Designing a minibinder for an S-Ena endospore appendage

How does a small helical protein grip a surface built mostly of strands and loops? This site mixes greasy side chains with threonines, charged groups and exposed backbone, and any polar group that a binder covers needs a partner to make up for the water it loses. The target is the S-Ena type endospore appendage protein of Aneurinibacillus aneurinilyticus, and the binder has 80 residues.

Target sequence: MGCKDGMGFTCCPEKEFVQDKLCCDIRLTTTTATTVYILDSSIACAGLFASGMIKNCNTAVTDTLTVTFLRGTTTIRTITIPAGGCAAFTVSGFDTINVVAAAATPEAPAVGEICITPRYRIG

Starting binder: SHEYLRRLREGRLINANMAFEIVAEHFPDRSAEVRSLRRKVAAIFRRAEAIGAPNGQIPAADAPTYRAVMSRLREILEQQ

Folding the sequences together gives this model.
């Protein structure tokens, strides 16, 4: 369902002044593209943007994570994160974040973390 | 009601199961539609489990369908 935490998990706080940090594990057992963040479009505002970071916790040097920010089917930004790396981002205009691992199996899953602080409209 | 809509906007407090329960309770005339939407989401989460994507992460190919389902549930809830 939602990322971690039993009951409460705030993604898009009401009021344009509220920011809420949201962290979820990334764990992939295949190289299938996986959506790790999706904004409920019935809540989304055109002016929404977010900042955060994505960490690649893999150890093998070739085990990259490729992160794509999308609006519908349009790619807004793509970031490739090497093993052990962390990429900070500030991106607007997206509704979806996808991750593809360069290598992942059930026995050696790709692992990482995404933290995101979405902001409601700023006026 | 109003508090549920606020929590829906916050994103974390409403999951698909909660939204389905609210819609089923308040809009029984929509039961066939709700069942259809519920089946779609269940299929998505079965595929997510198969690829080891816990915590509400889903195959990217399923993202448009998941969004459409959630948008439709939201539309129904906002009609009251």
């Amino acid at each position: 369902m939602g990322c971690k935490d039993g009951m409460g998990f705030t993604c898009c706080p009401e009021k344009e002044f509220v920011q809420d940090k949201l962290c979820c594990d990334i764990r992939l057992t295949t190289t299938t593209a996986t959506t790790v963040y999706i904004l409920d479009s019935s809540i989304a505002c055109a002016g929404l943007f977010a900042s955060g970071m994505i960490k690649n916790c893999n150890t093998a040097v070739t085990d990259t994570l490729t992160v794509t920010f999308l609006r519908g089917t349009t790619t807004i930004r793509t970031i490739t994160i090497p093993a052990g790396g962390c990429a900070a981002f500030t991106v607007s205009g997206f509704d979806t974040i996808n991750v593809v691992a360069a290598a992942a199996t059930p026995e050696a899953p790709a692992v990482g973390e995404i933290c995101i602080t979405p902001r409601y409209r700023i006026g | 009601s109003h508090e549920y809509l606020r929590r829906l906007r916050e994103g974390r407090l409403i999951n698909a199961n909660m939204a389905f329960e609210i819609v089923a309770e308040h809009f029984p005339d929509r039961s066939a539609e709700v069942r259809s939407l519920r089946r779609k989401v269940a299929a998505i989460f079965r595929r997510a489990e198969a690829i080891g994507a816990p915590n509400g992460q889903i195959p990217a190919a399923d993202a448009p369908t998941y969004r459409a389902v959630m948008s439709r549930l939201r539309e129904i809830l906002e009609q009251q």

Every structure and verdict here is a computer model's view of the interface, and none is a laboratory measurement. Each variant is built on the best design so far, the incumbent, and compared with it. Replacements always belong to the binder, and target residues are marked as such.

1. Q: R12, in a loop, grazes target L22. A60, in helix 4, makes a backbone hydrogen bond with target A33 and rests against A33, T34 and N98. What happens with R12Y and A60Y?
A: The pair is predicted to be damaging, and the model cannot place the binder with confidence. A tyrosine ring may be too bulky for alanine's niche, though R12Y could also be responsible.

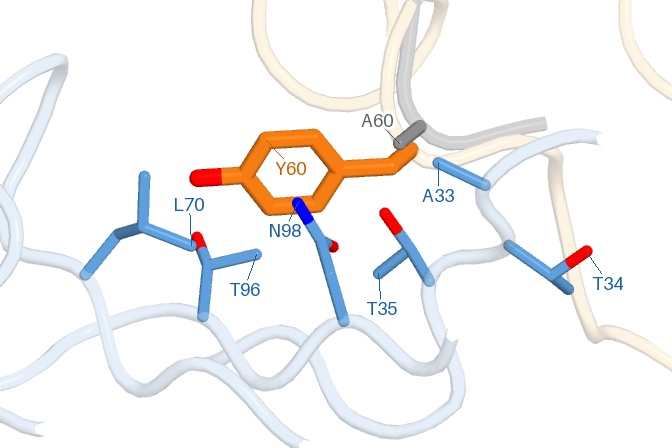
A60Y laid onto the earlier pose near target A33, T34 and N98, with the old side chain gray, the new one orange and target residues blue. The close-ups each come from a single predicted structure, whose polar contacts are dashed; only those that persist from model to model count as bonds in the text.

2. Q: I51, in helix 3, hydrogen-bonds through its backbone to target T29 and touches T30, while Y66, in helix 4, lies against target I38. How do I51A and Y66A fare?
A: This variant is inferior by the score and has no reliable pose. Both replacements strip away nonpolar surface, and either loss might loosen the fit.

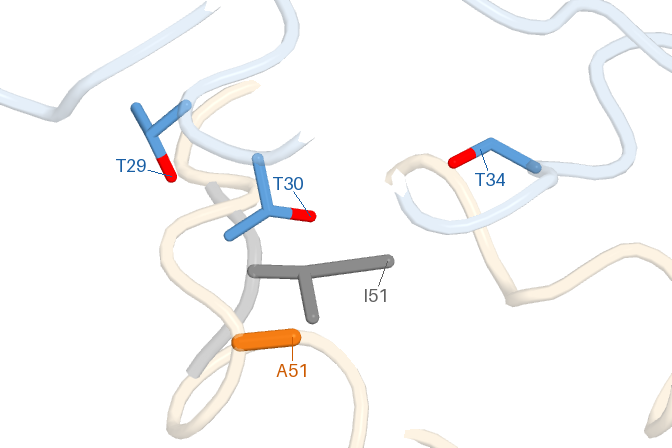
I51A laid onto the earlier pose beside target T29, T30 and T34.

3. Q: Loop residue L13 has no steady target contact, and I51 sits at target T29 and T30. What about L13W with I51M?
A: The prediction is that they are damaging, and the binding mode becomes uncertain. Methionine is greasy but lacks isoleucine's branched shape, and tryptophan adds considerable bulk. The two effects cannot be separated.

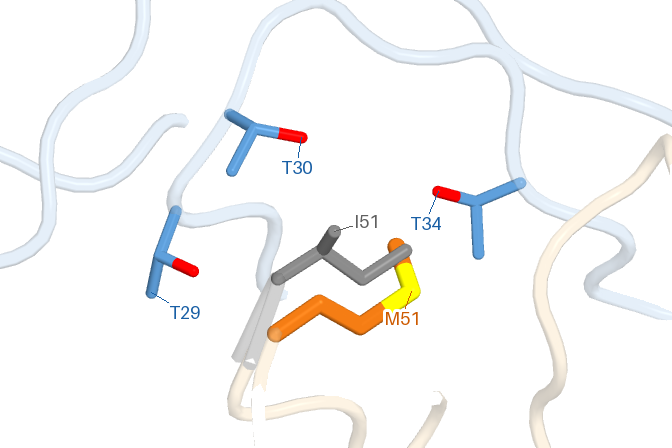
I51M with target T29, T30 and T34.

4. Q: What does A60N do alone, where alanine meets target A33, T34 and N98?
A: It is predicted to be damaging, with no dependable pose. Asparagine could in principle keep the backbone hydrogen bond, so the side chain is the likely trouble. As tyrosine also hinted, there may be little room here.

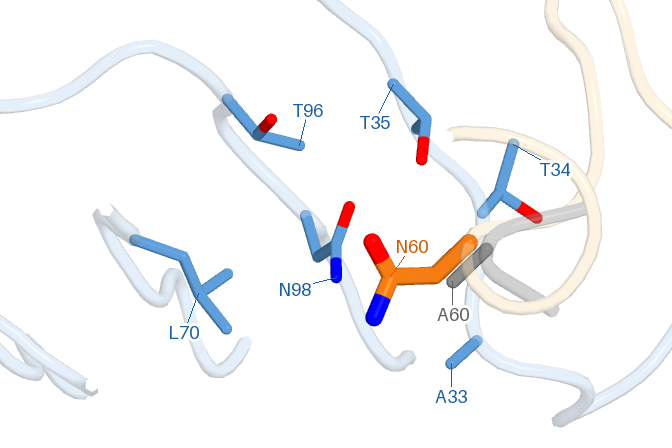
A60N laid onto the earlier pose among target A33, T34 and N98.

5. Q: L13 has no lasting partner, and P54, in the loop after helix 3, only brushes target R27. What follows from L13H and P54I?
A: Together they are predicted to be advantageous, and the variant becomes the incumbent. H13 touches target M7 and G8 and hydrogen-bonds to the M7 backbone, while I54 lies against target D25 and R27. The pose shifts: binder N55 gains contact with target C24 and a hydrogen bond to the D25 backbone, binder M70 reaches target D40, and binder A63 loses its packing against target T35. Both loops now engage more of the target, which plausibly explains the gain, but neither replacement can claim it alone.

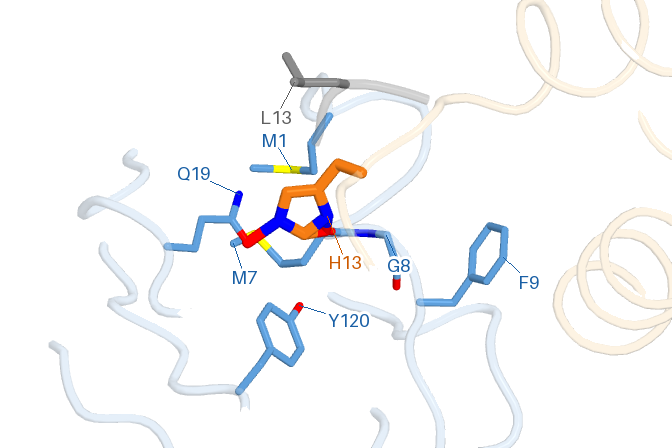
L13H near target M7, G8 and F9, with the old binder laid onto the new pose.

6. Q: R67, in helix 4, leans on target I38 and D95, forms a salt bridge with D95, and hydrogen-bonds to T96 and the backbones of L39 and D95. Binder R74 skims target S41. What is the effect of R67N and R74W?
A: The result is far inferior by the score, and no trustworthy pose emerges. Asparagine lacks the charge and reach for R67's network, a likely cause, although the tryptophan may contribute.

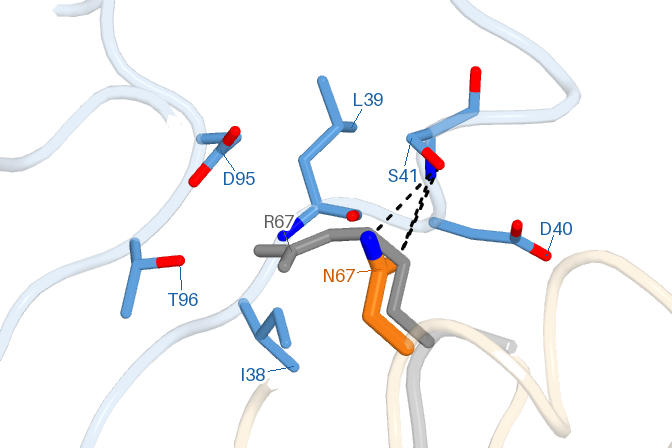
R67N with target I38, L39, D95 and T96.

7. Q: E10, in helix 1, holds no steady contact with the target. Does E10D change anything?
A: It is predicted to be tolerated, scoring about the same, so the incumbent stays. D10 finds no regular partner either. Shortening an unengaged acid while keeping its charge seems to matter little.

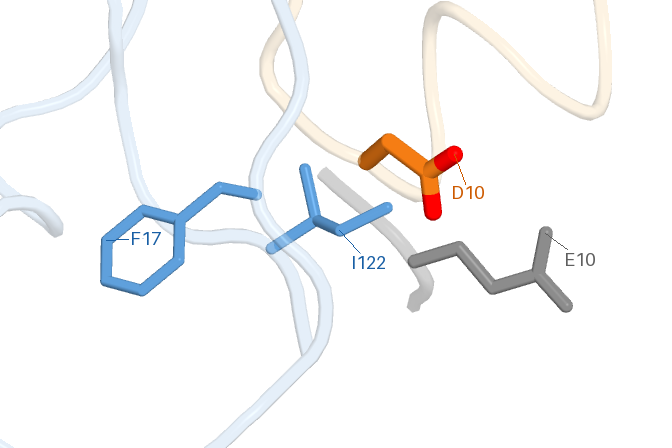
E10D near target F17 and I122.

8. Q: R67 links target I38, L39, D95 and T96. How does R67P perform?
A: The model rates it as severely damaging and settles on no clear pose. Proline cannot supply arginine's salt bridge or side-chain hydrogen bonds, and it probably distorts helix 4 too.

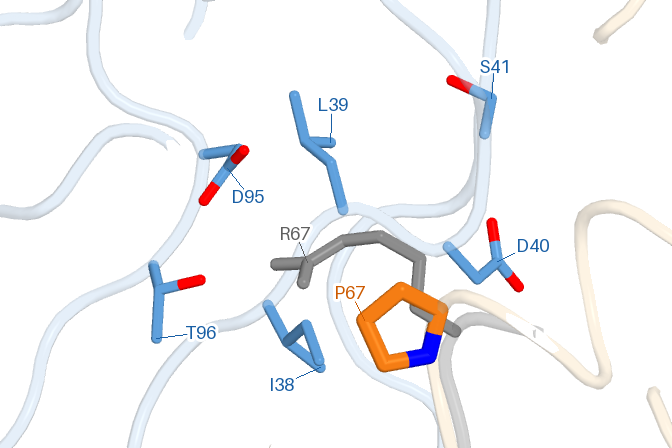
R67P laid onto the earlier pose by target I38, D95 and T96.

9. Q: The backbone of I51 hydrogen-bonds to target T29. Loop residue I58 pairs its backbone with that of target T35 and also presses against that residue. What do I51K and I58V bring?
A: They are predicted to be strongly damaging, leaving the binder's placement unresolved. Lysine puts a charge in a nonpolar position, and valine trims the side chain that meets T35. Either might unsettle the backbone bonds.

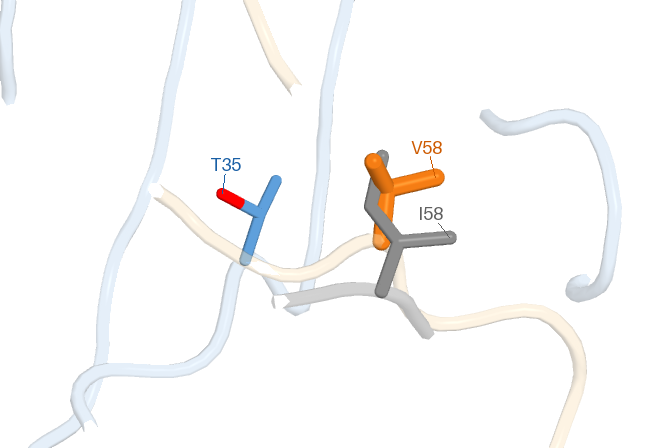
I58V laid onto the earlier pose next to target T35.

10. Q: What if R67G takes the place of the arginine that pairs with target D95 and bonds to L39 and T96?
A: By the score it is far inferior, again without a credible pose. Glycine removes the whole side chain and also makes helices less stable. Together with the proline result, this suggests that arginine's contacts matter, though helix disruption remains possible in both.

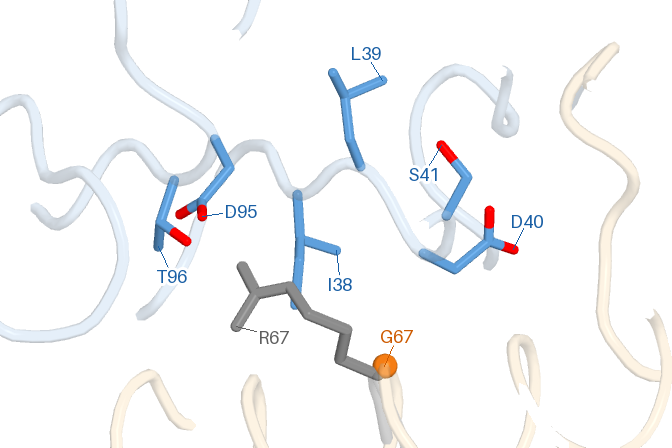
R67G laid onto the earlier pose near target L39, D95 and T96.

11. Q: Loop residue G52 hydrogen-bonds through its backbone to target R27, and R67 holds its network around target D95. How do G52N and R67K compare?
A: The combination is predicted to be very damaging. In a shifted pose, N52 touches target T29 and the R27 bond is gone. K67 keeps the I38 contact, the D95 salt bridge and the T96 hydrogen bond, but loses the bonds to the L39 and D95 backbones. Arginine's broad guanidinium group can serve more acceptors than lysine's amine, so charge alone may not suffice. Losing the glycine could matter just as much.

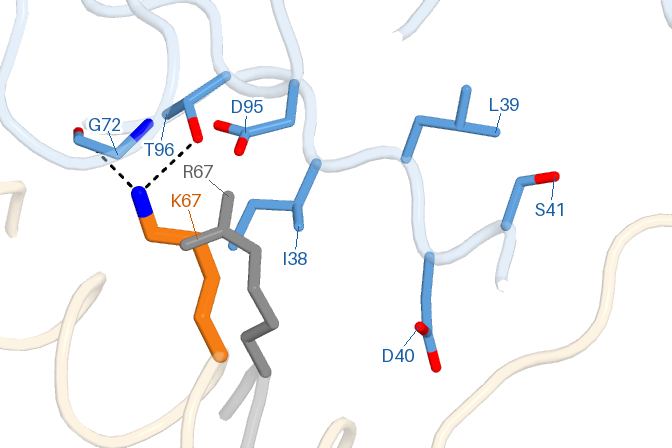
R67K with target I38, L39, D95 and T96.

12. Q: I51 offers its backbone to target T29, and Y66 covers target I38. Where do I51V and Y66N lead?
A: They lead to a design that is far inferior by the score and cannot be confidently positioned. Valine is a modest trim, whereas asparagine trades a ring for a small polar group, making Y66N the likelier suspect.

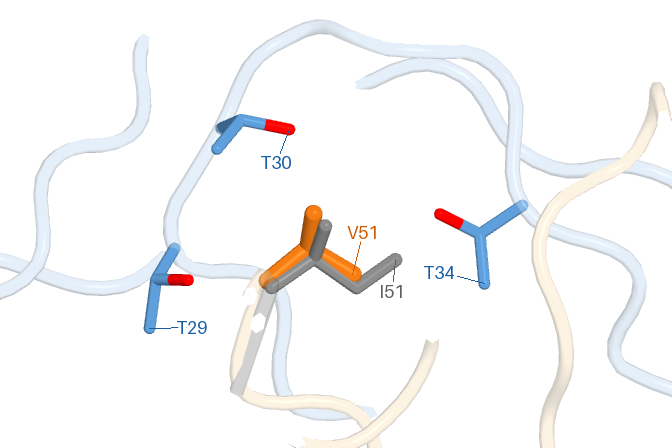
I51V beside target T29, T30 and T34.

13. Q: And Y66N by itself, at the contact with target I38?
A: Alone, it is predicted to be severely damaging, with no convincing pose. It is therefore enough to account for the previous result, leaving the effect of I51V unknown. An amide is probably a poor cover for isoleucine's hydrocarbon.

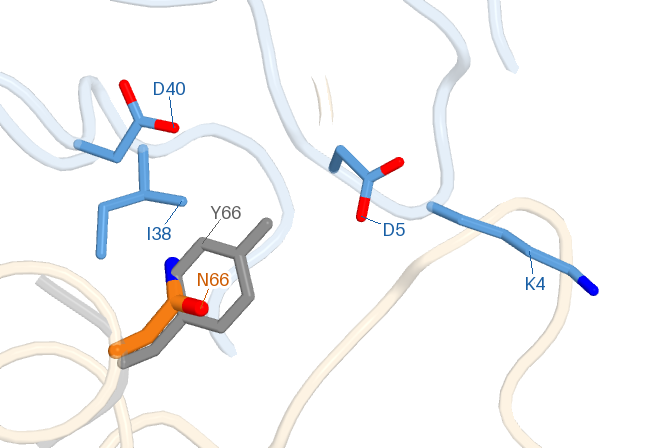
Y66N laid onto the earlier pose near target I38 and D40.

14. Q: Loop residue G11 makes glancing contact with target F9, and Y66 rests on target I38. What comes of G11F and Y66D?
A: The score puts this variant far below the incumbent, and its pose is undetermined. Aspartate presumably suits I38 no better than asparagine does, and phenylalanine may also crowd or stiffen the glycine's loop.

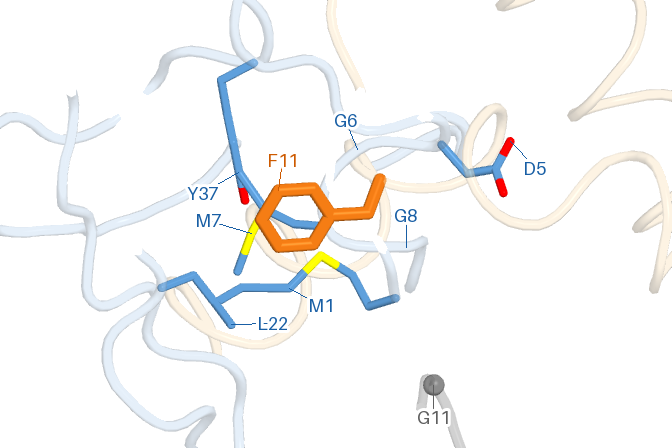
G11F laid onto the earlier pose among target M7, G8, L22 and Y37.

15. Q: Loop residue Q57 hydrogen-bonds to the backbone of target D25 and touches V36. What does Q57M do?
A: It is predicted to be advantageous and joins the incumbent. M57 gives up the hydrogen bond but nestles against both target I26 and V36, and binder I51 picks up contact with target T32. A flexible nonpolar chain seems to suit these two greasy strand residues better than an amide does.

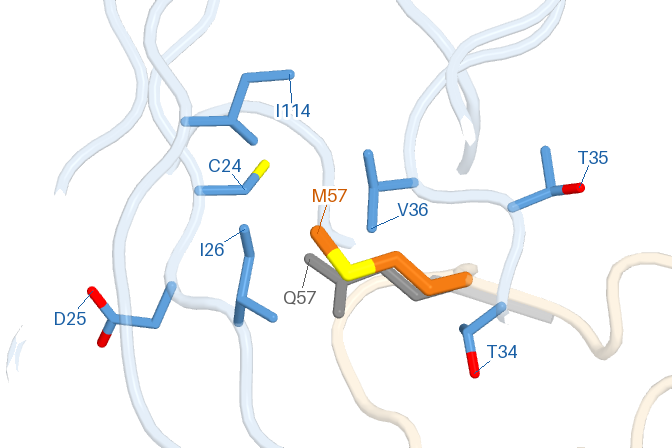
Q57M with target D25, I26 and V36.

16. Q: Loop residue A53 lightly touches target R27 and T34, while Y66 lies on target I38. How do A53T and Y66F turn out?
A: The pair is predicted to be highly damaging, and the model finds no firm pose. Threonine's branch might crowd the loop, or the missing tyrosine hydroxyl might matter. This variant cannot tell the two apart.

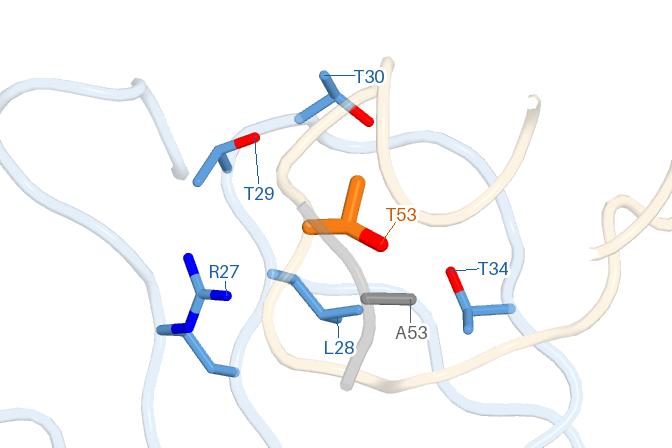
A53T laid onto the earlier pose near target R27, T29 and T34.

17. Q: In helix 4, A63 just reaches target T35 and I38, and R74 now forms a salt bridge with target D40. What about A63G and R74Q?
A: This design is far inferior by the score, with its placement in doubt. Glutamine removes the charge that pairs with D40, and glycine may loosen the helix. Either or both could be responsible.

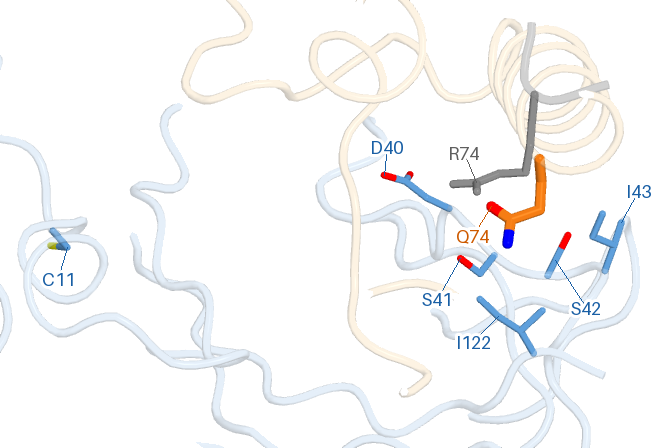
R74Q near target D40, S41 and I43.

18. Q: F20, in helix 2, has no steady target contact, and Y66 sits against target I38. What happens with F20Y and Y66F?
A: The pair is predicted to be strongly advantageous, and both replacements enter the incumbent. F66 still covers I38, and Y20 has no regular target partner. The pose shifts, giving binder R7 a salt bridge with target D20, binder G11 a backbone hydrogen bond with target D40, and binder H13 contact with target Y37. Binder I51 loses its backbone-to-backbone bond with target T29 and its contact with T32, and binder M70 leaves target D40.

The replaced residues' own contacts do not explain the gain. Y66F appears in both this variant and variant 16, so its effect cannot be judged apart from the accompanying replacement.

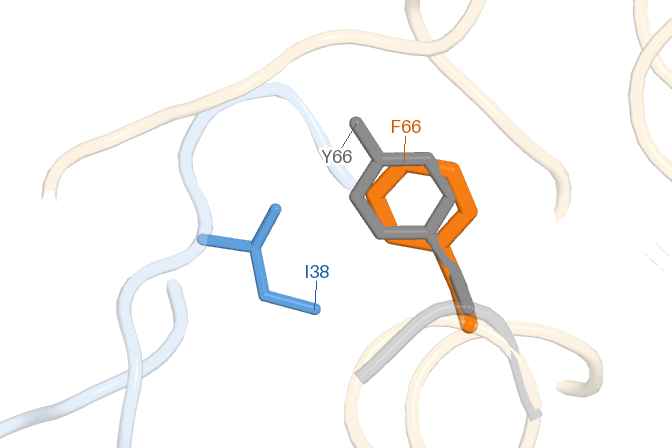
Y66F against target I38.

19. Q: H13 now lies against target Y37 and hydrogen-bonds to the backbone of I38. How does H13P fare?
A: It is far inferior by the score. P13 touches target Y37 and Y120, but the I38 hydrogen bond disappears, as does the backbone bond between binder G11 and target D40. Proline cannot donate a hydrogen bond and restricts the backbone, so it probably pulls this loop out of alignment.

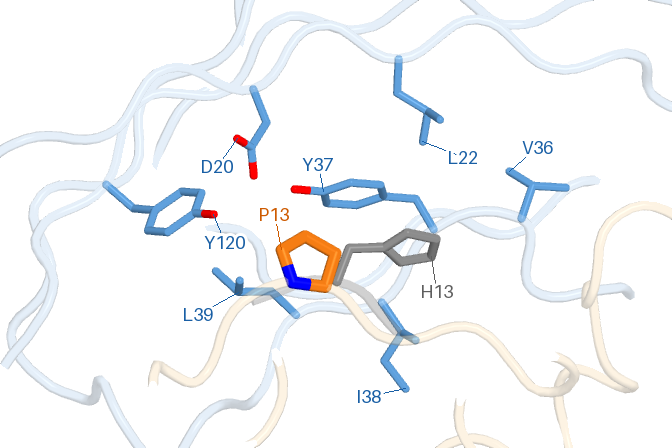
H13P with target Y37, I38 and Y120.

The best design overall is variant 18, which carries L13H, F20Y, P54I, Q57M and Y66F. It is predicted to be far superior to the start, and its interface is modelled with confidence.

Final binder: SHEYLRRLREGRHINANMAYEIVAEHFPDRSAEVRSLRRKVAAIFRRAEAIGAINGMIPAADAPTFRAVMSRLREILEQQ

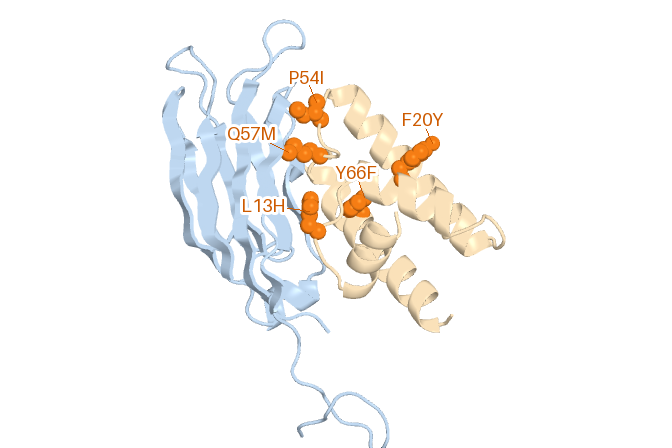
The whole final complex, with the target pale blue, the binder pale orange and the side chains that differ from the start as orange spheres.

What does this target want from a binder? On helix 4, the predictions favor arginine at 67, serving target D95, T96 and the L39 backbone, and an aromatic ring at 66 over target I38. They also favor a small residue at 60, beside target A33 and T34.

The preceding loop is predicted to do best with nonpolar side chains: methionine at 57 against target I26 and V36 and, on evidence from paired replacements, isoleucine at 54 and 58. Backbone hydrogen bonds from binder I51, G52, I58 and A60 hold this stretch in place. In the first loop, histidine at 13 bonds to the target I38 backbone, beside the G11 bond to target D40. Salt bridges from binder R7 and R12 to target D20, and from binder R74 to target D40, complete the modelled interface, though none is tested alone.

The predictions argue against proline at 13, proline or glycine at 67, and asparagine at 60 or 66. Changes at 51, 52, 53, 63 and 74 deserve caution, but each fares badly only in company, so its own cost is unknown.